# Side-chain swaps in a minibinder against a Robiginitomaculum thioesterase domain

A phenylalanine near the target's N-terminus offers its ring to the binder, with a helix-lined, largely hydrophobic patch beside it and charged residues around the rim. The target is a thioesterase domain-containing protein from Robiginitomaculum sp., and the binder is a 76-residue, three-helix miniprotein. Every structure and outcome below was computed, not measured.

Target: MTDRFAKAARDGTTHVDGFNQISQGLLPGHMGIEFTHMEPDRIEAFLQIEQHHLNPSGFLHGGTVVSLADTLAGYATVINLPEGATGFTTIELKTNFLSTAANGKLFGRAKPLHIGRSTQVWDVETWREADQKITAHFRCTQMVFFAKG

Starting binder: HETRAEKAARMFRRTFRDYVRRIADIDDPDEREELAVRGMIMIYFRAAARYRLDPDERAELREVMEERFEREMRRQ

Predicted structure:
């Protein structure tokens, strides 16, 4: 059992802590994304804005915002996969950037628009710490895969 | 009447069995076992989140997880 997954199997570890541990060494952990709430109808996370999150103008890179939102939607999809599903892929995502930030925390919340057997659609809002202003609206469509019969 | 713990256990058993079948073709037994452990843990936390398990229910699911892992790995 690898060290990063062994801790996740111990008694007392919550699923939120477990998913945060699983993220280490992968893109969500590299981006500093930390989950704070993970239930089937609401997933929340944040990241602390640092230099590597910024574009050359000194504000959040659009890819940083998309990384947070896509990560939220992806884990939300996993939690809501139907029995028999082997995975999913994102067939479309779109982000409208409505404001930005240069420091502080960036928060995100995923909520379901549609949870079906073959597809799921997730909405994510992101907002900045300073005044709680919405920084982006994100939506994605997931295609669910099943084992070959 | 099926409890949350019973739903989580049923989901875990089915999902993990399907996952083990998907990785069965990997030739390296160490790589296969490492992926099985990763899948076991991912499916455990997925079930705990899906069914909003409390600490006692998570402990029950952990017992199912360990028993099922041993059973499925013996089939390999």
């Amino acid at each position: 059992m690898t060290d990063r997954f062994a801790k996740a199997a111990r008694d007392g570890t919550t699923h939120v802590d477990g998913f945060n541990q699983i993220s280490q060494g992968l893109l969500p952990g590299h981006m500093g994304i930390e989950f704070t709430h993970m239930e089937p109808d609401r997933i929340e996370a944040f990241l602390q804005i640092e230099q590597h999150h910024l574009n050359p103008s000194g504000f959040l890179h659009g890819g940083t915002v998309v990384s947070l939102a896509d990560t939220l939607a992806g884990y939300a999809t996993v939690i809501n996969l139907p029995e028999g599903a082997t995975g999913f892929t994102t067939i479309e995502l779109k982000t409208n950037f409505l404001s930005t930030a240069a420091n502080g925390k960036l928060f995100g919340r995923a909520k379901p628009l549609h949870i079906g057997r073959s597809t799921q659609v997730w909405d994510v809002e992101t907002w900045r710490e300073a005044d709680q202003k919405i920084t982006a609206h994100f939506r994605c469509t997931q295609m669910v895969f099943f084992a070959k019969g | 009447h099926e409890t949350r713990a019973e739903k989580a256990a049923r989901m875990f058993r089915r999902t993990f069995r399907d996952y083990v079948r998907r990785i069965a073709d990997i030739d390296d037994p160490d790589e296969r076992e490492e992926l099985a452990v990763r899948g076991m843990i991912m499916i455990y936390f997925r079930a705990a989140a899906r069914y909003r398990l409390d600490p006692d229910e998570r402990a029950e699911l952990r017992e199912v997880m360990e028993e099922r892992f041993e059973r499925e790995m013996r089939r390999q």

Each candidate was a single swap in the best design so far and was compared with that design.

## A49→Q

Binder A49, in helix 2, packed against target H15 and I79. As a result of A49→Q, much of the predicted affinity was lost. No reliable pose emerged, perhaps because glutamine is too long and polar for the space a methyl group had filled.

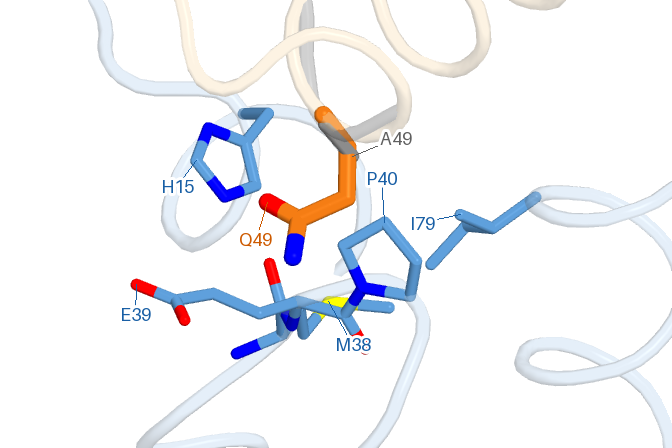
A49→Q laid onto the earlier pose near target H15 and I79, with the old side chain gray, the new one orange and target residues blue. Each close-up shows one of several predicted models, with close polar atoms joined by dashes; the text follows the consensus of the predictions, so the two can differ.

## R38→I

Binder R38, in helix 2, sat near the like charge of target R4. Taken alone, the R38→I variant was predicted to bind far less tightly. It could not be placed with confidence. Removing a repulsion might have been expected to help, so the starting contacts don't explain this.

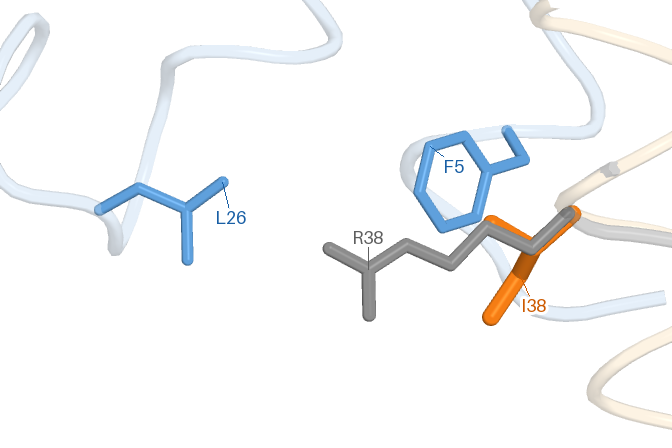
R38→I laid onto the earlier pose near target F5 and L26.

## E34→Y

Binder E34, early in helix 2, only grazed target T2. Once E34→Y was made, the modelled grip became much looser. The binding pose was uncertain, and either the lost charge or the bulky ring could have been responsible.

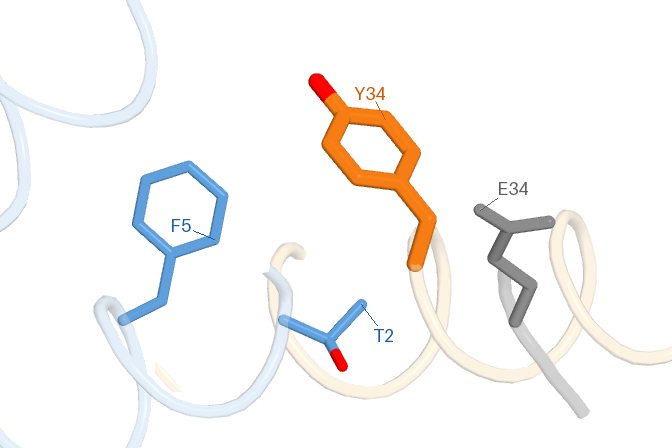
E34→Y with target T2 and F5.

## I41→L

Binder I41, midway along helix 2, packed on target F5 and I22. In silico, I41→L raised affinity, and this became the best design so far. Leucine kept those contacts and reached target A8, while binder E34 gained a salt bridge to target R4. Branching farther from the backbone probably suited this hydrophobic patch.

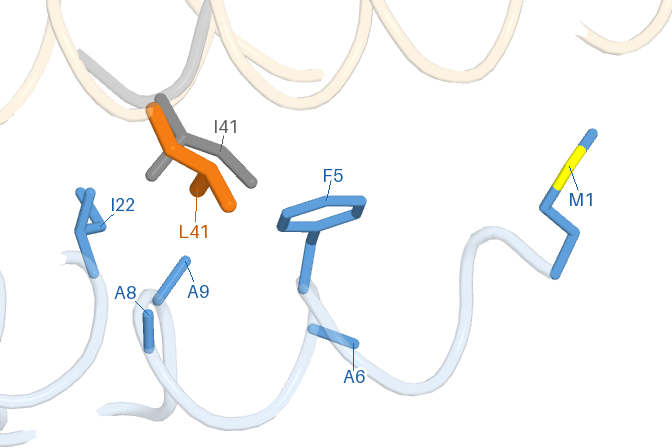
I41→L with target F5, A8, A9 and I22.

## E34→R

Binder E34 now lay against target M1 and paired with target R4. As a result of E34→R, predicted affinity dropped sharply. Arginine found no lasting contact, binder F45 lost target T13 and T14, and binder R50 lost target I79. Turning an attraction into a repulsion plausibly unsettled the whole helix.

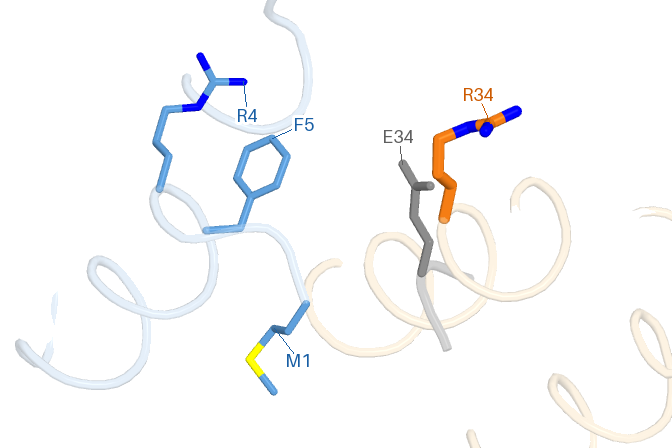
E34→R with target M1, R4 and F5.

## D30→E

Binder D30, at the start of helix 2, brushed target M1. Taken alone, the D30→E variant was expected to bind about as tightly as the best design so far, and it was not kept. Glutamate made no stable contact, and binder L41 slipped off target F5. This peripheral position seemed indifferent to the acid's length.

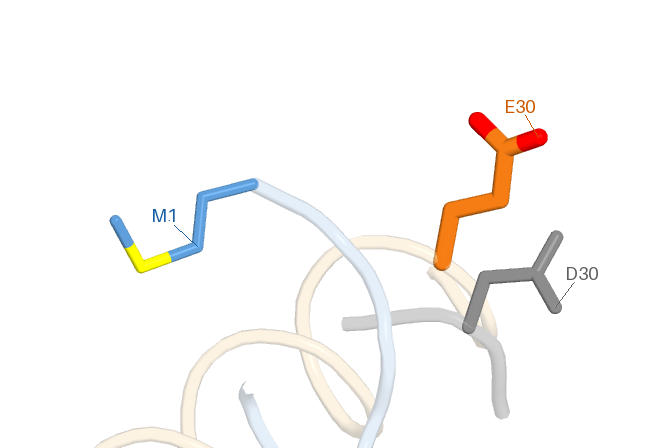
D30→E beside target M1.

## R46→M

Binder R46, in helix 2, packed on target V78 and L81 and hydrogen-bonded to their backbones. Once R46→M was made, the predicted grip loosened. Methionine retained only the packing on target V78. Its side chain cannot donate hydrogen bonds, and nothing nearby appeared to compensate.

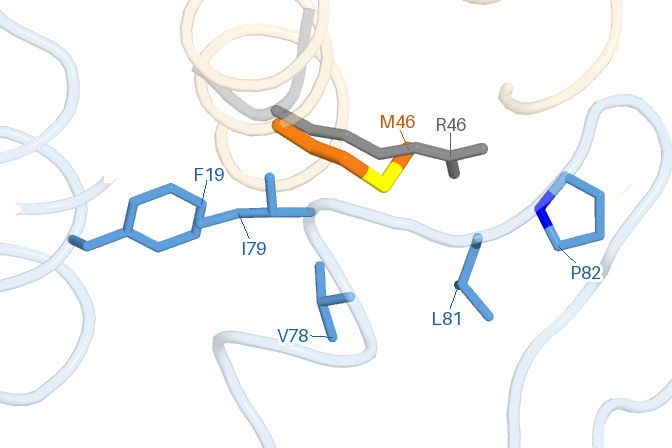
R46→M with target V78, I79 and L81.

## R52→G

Binder R52, in the loop after helix 2, rested on target E39 and P40 and formed salt bridges with target E39 and D41. In silico, R52→G lowered affinity greatly. Glycine held no contact, and binder R50 came away from target I79. The swap likely removed an electrostatic anchor and may also have loosened the loop.

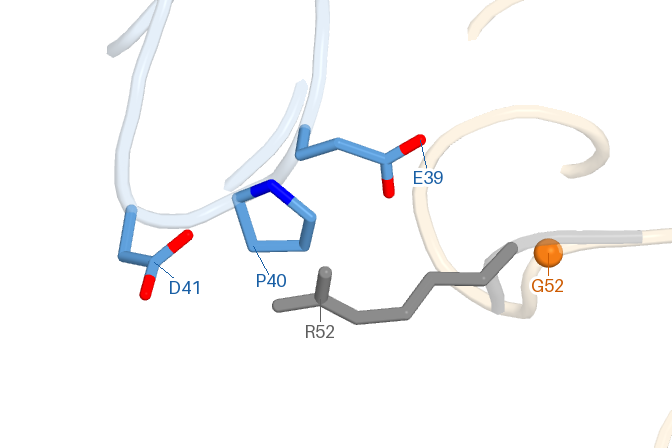
R52→G with target E39, P40 and D41.

## R58→L

Binder R58, in helix 3, hydrogen-bonded to the backbone of target T13. As a result of R58→L, predicted affinity was neither gained nor lost to any real extent, so arginine stayed. Leucine lightly touched target T13 and T14, and binder V37 picked up target M1. The hydrogen bond was apparently dispensable.

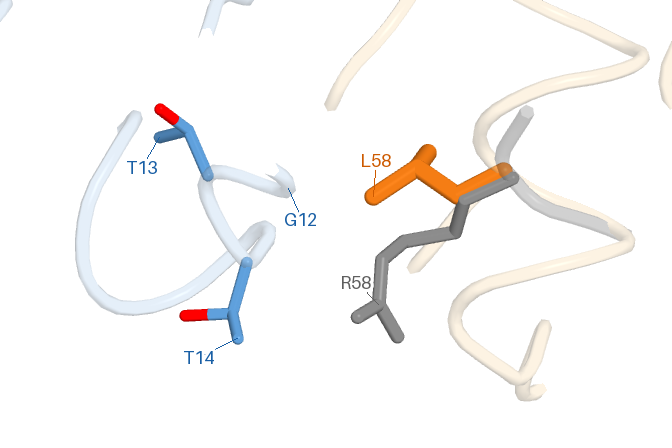
R58→L with target G12, T13 and T14.

## M65→R

Binder M65, in helix 3, made only glancing contact with target A9. Taken alone, the M65→R variant was predicted to bind far more tightly, and it became the best design so far, carrying L41 with it. Arginine hydrogen-bonded to the backbone of target A9, and binder R62 gained packing on target D11. A long donor probably suited the exposed carbonyl at the end of this target helix.

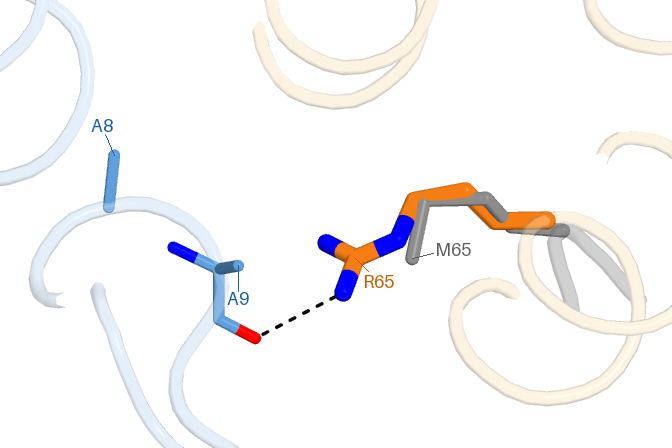
M65→R with target A8 and A9.

## A59→P

Binder A59, in helix 3, just reached target D11. Once A59→P was made, the computed grip was far weaker. Proline had no persistent contact. Binder P55 moved onto target T14, while binder R58 traded packing there for a hydrogen bond to the backbone of target T13. Proline lacks a backbone NH and may have distorted the helix.

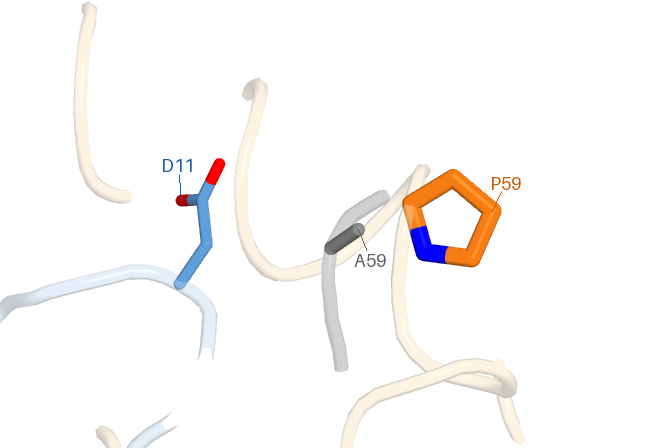
A59→P beside target D11.

## R65→V

Binder R65 donated a hydrogen bond to the backbone of target A9. In silico, R65→V lowered affinity. Valine packed on target F5 instead, and the ring changed partners, leaving binder E34, V37 and R38 for M40 and Y44. The new packing apparently did not repay the lost bond and the rearrangement.

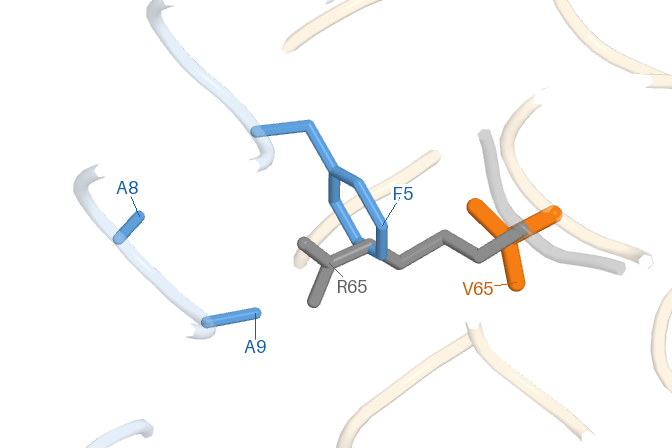
R65→V with target F5, A8 and A9.

## R46→A

Binder R46 still packed on target V78 and L81 and bonded to their backbones. As a result of R46→A, predicted affinity stayed about level, and arginine was retained. Alanine touched only target V78, but binder R50 took over the backbone bond to target L81. Binder M42 also reached target V78, and binder T15 bonded to the backbone of target G84. A small residue may have let neighbors compensate where methionine did not.

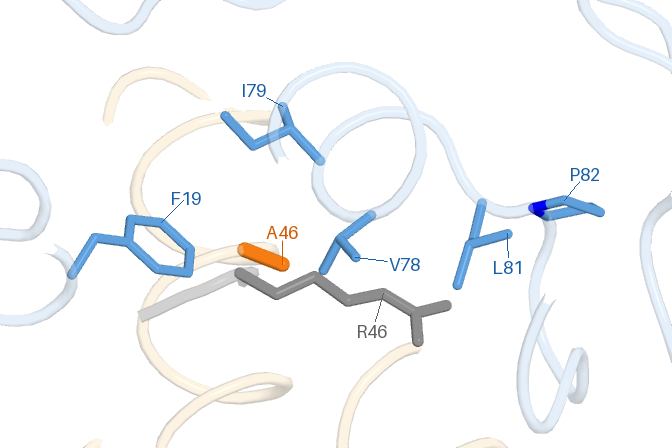
R46→A with target V78, I79 and L81.

## E34→M

Binder E34 packed on target M1 and F5 while keeping its salt bridge to target R4. Taken alone, the E34→M variant was expected to bind much less tightly. No trustworthy pose was found. Aromatic, basic and flexible hydrophobic replacements had all fared badly here, suggesting that the negative charge mattered.

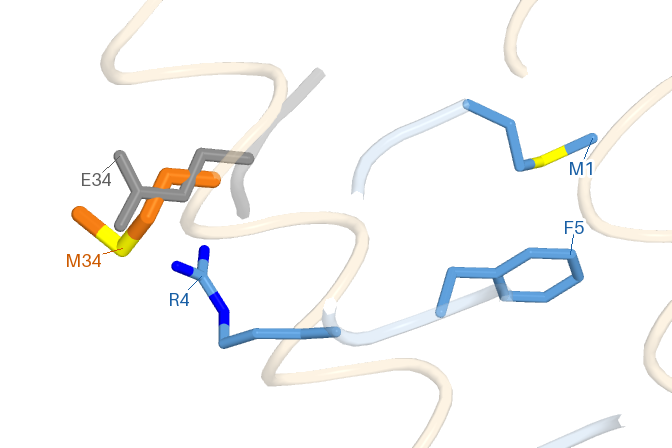
E34→M with target M1, R4 and F5.

## R65→K

Binder R65 reached the backbone of target A9 with its guanidinium group. Once R65→K was made, the modelled grip slackened. Lysine only skimmed target A9, binder L41 lost its packing there, and binder E34 and V37 lost target F5. Positive charge alone seemed insufficient, pointing to arginine's reach and hydrogen-bonding geometry.

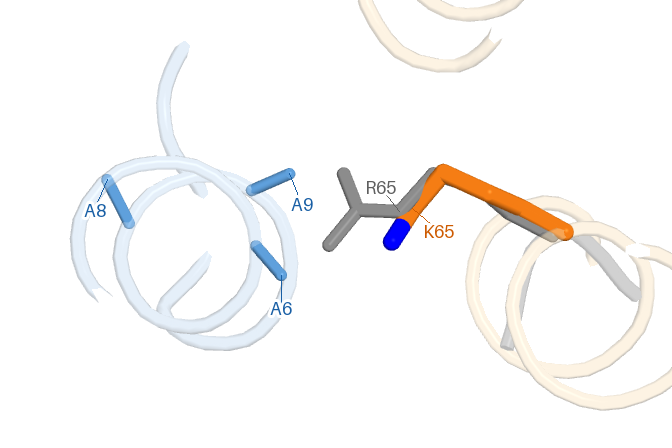
R65→K with target A6, A8 and A9.

## F45→L

Binder F45, in helix 2, nestled among target A8, T13, T14, H15, G18, F19 and I22. In silico, F45→L lowered affinity steeply. Leucine no longer reached target A8, T13 or T14. Binder E34 lost its salt bridge and, along with binder V37, its packing on target F5, although binder R50 gained a bond to the backbone of target L81. Leucine probably underfilled the pocket.

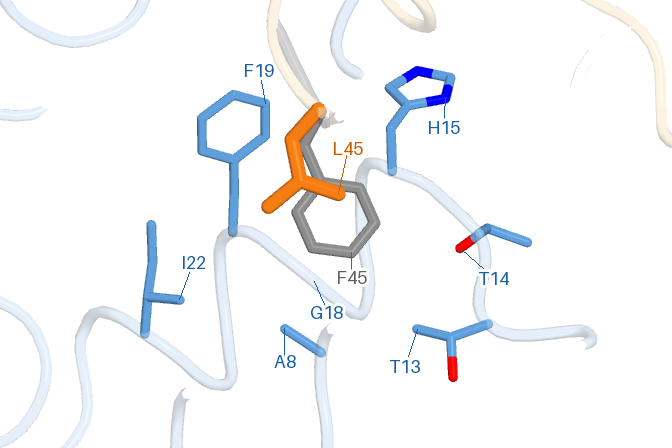
F45→L with target A8, T13, T14, H15, G18, F19 and I22.

## The final design

The best design overall was I41→L + M65→R. It had a confidently modelled interface and was predicted to bind far better than the start.

Final binder: HETRAEKAARMFRRTFRDYVRRIADIDDPDEREELAVRGMLMIYFRAAARYRLDPDERAELREVREERFEREMRRQ

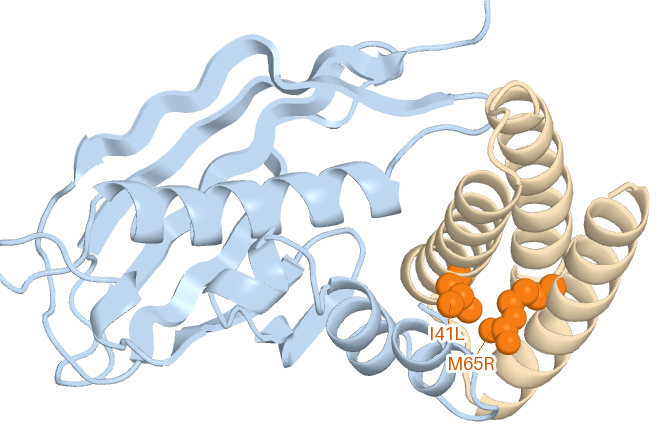
The final complex, with the target pale blue, the binder pale orange and the side chains changed from the start as orange spheres.

## What this target wants from a binder

The predictions favored a hydrophobic core on binder helix 2: leucine at 41 against target F5, A8 and A9, a large aromatic at 45 in the pocket around target G18 and F19, and a small residue at 49 against target H15 and I79.

Around that core, they favored glutamate at binder 34 facing target R4, arginine at 52 facing target E39 and D41, and arginine at 65 reaching the backbone of target A9. Arginine was also preferred to isoleucine at binder 38, where it packed on target F5 and I22 in the final model. Binder positions 30 and 58 tolerated the swaps tried, and 46 accepted alanine but not methionine. Binder R10, R14 and R22 contacted target E83 or T86 but were never varied.

The predictions argued against shrinking binder F45, crowding position 49, putting proline at 59, removing the charge at 34 or 52, and treating lysine as a stand-in for arginine at 65.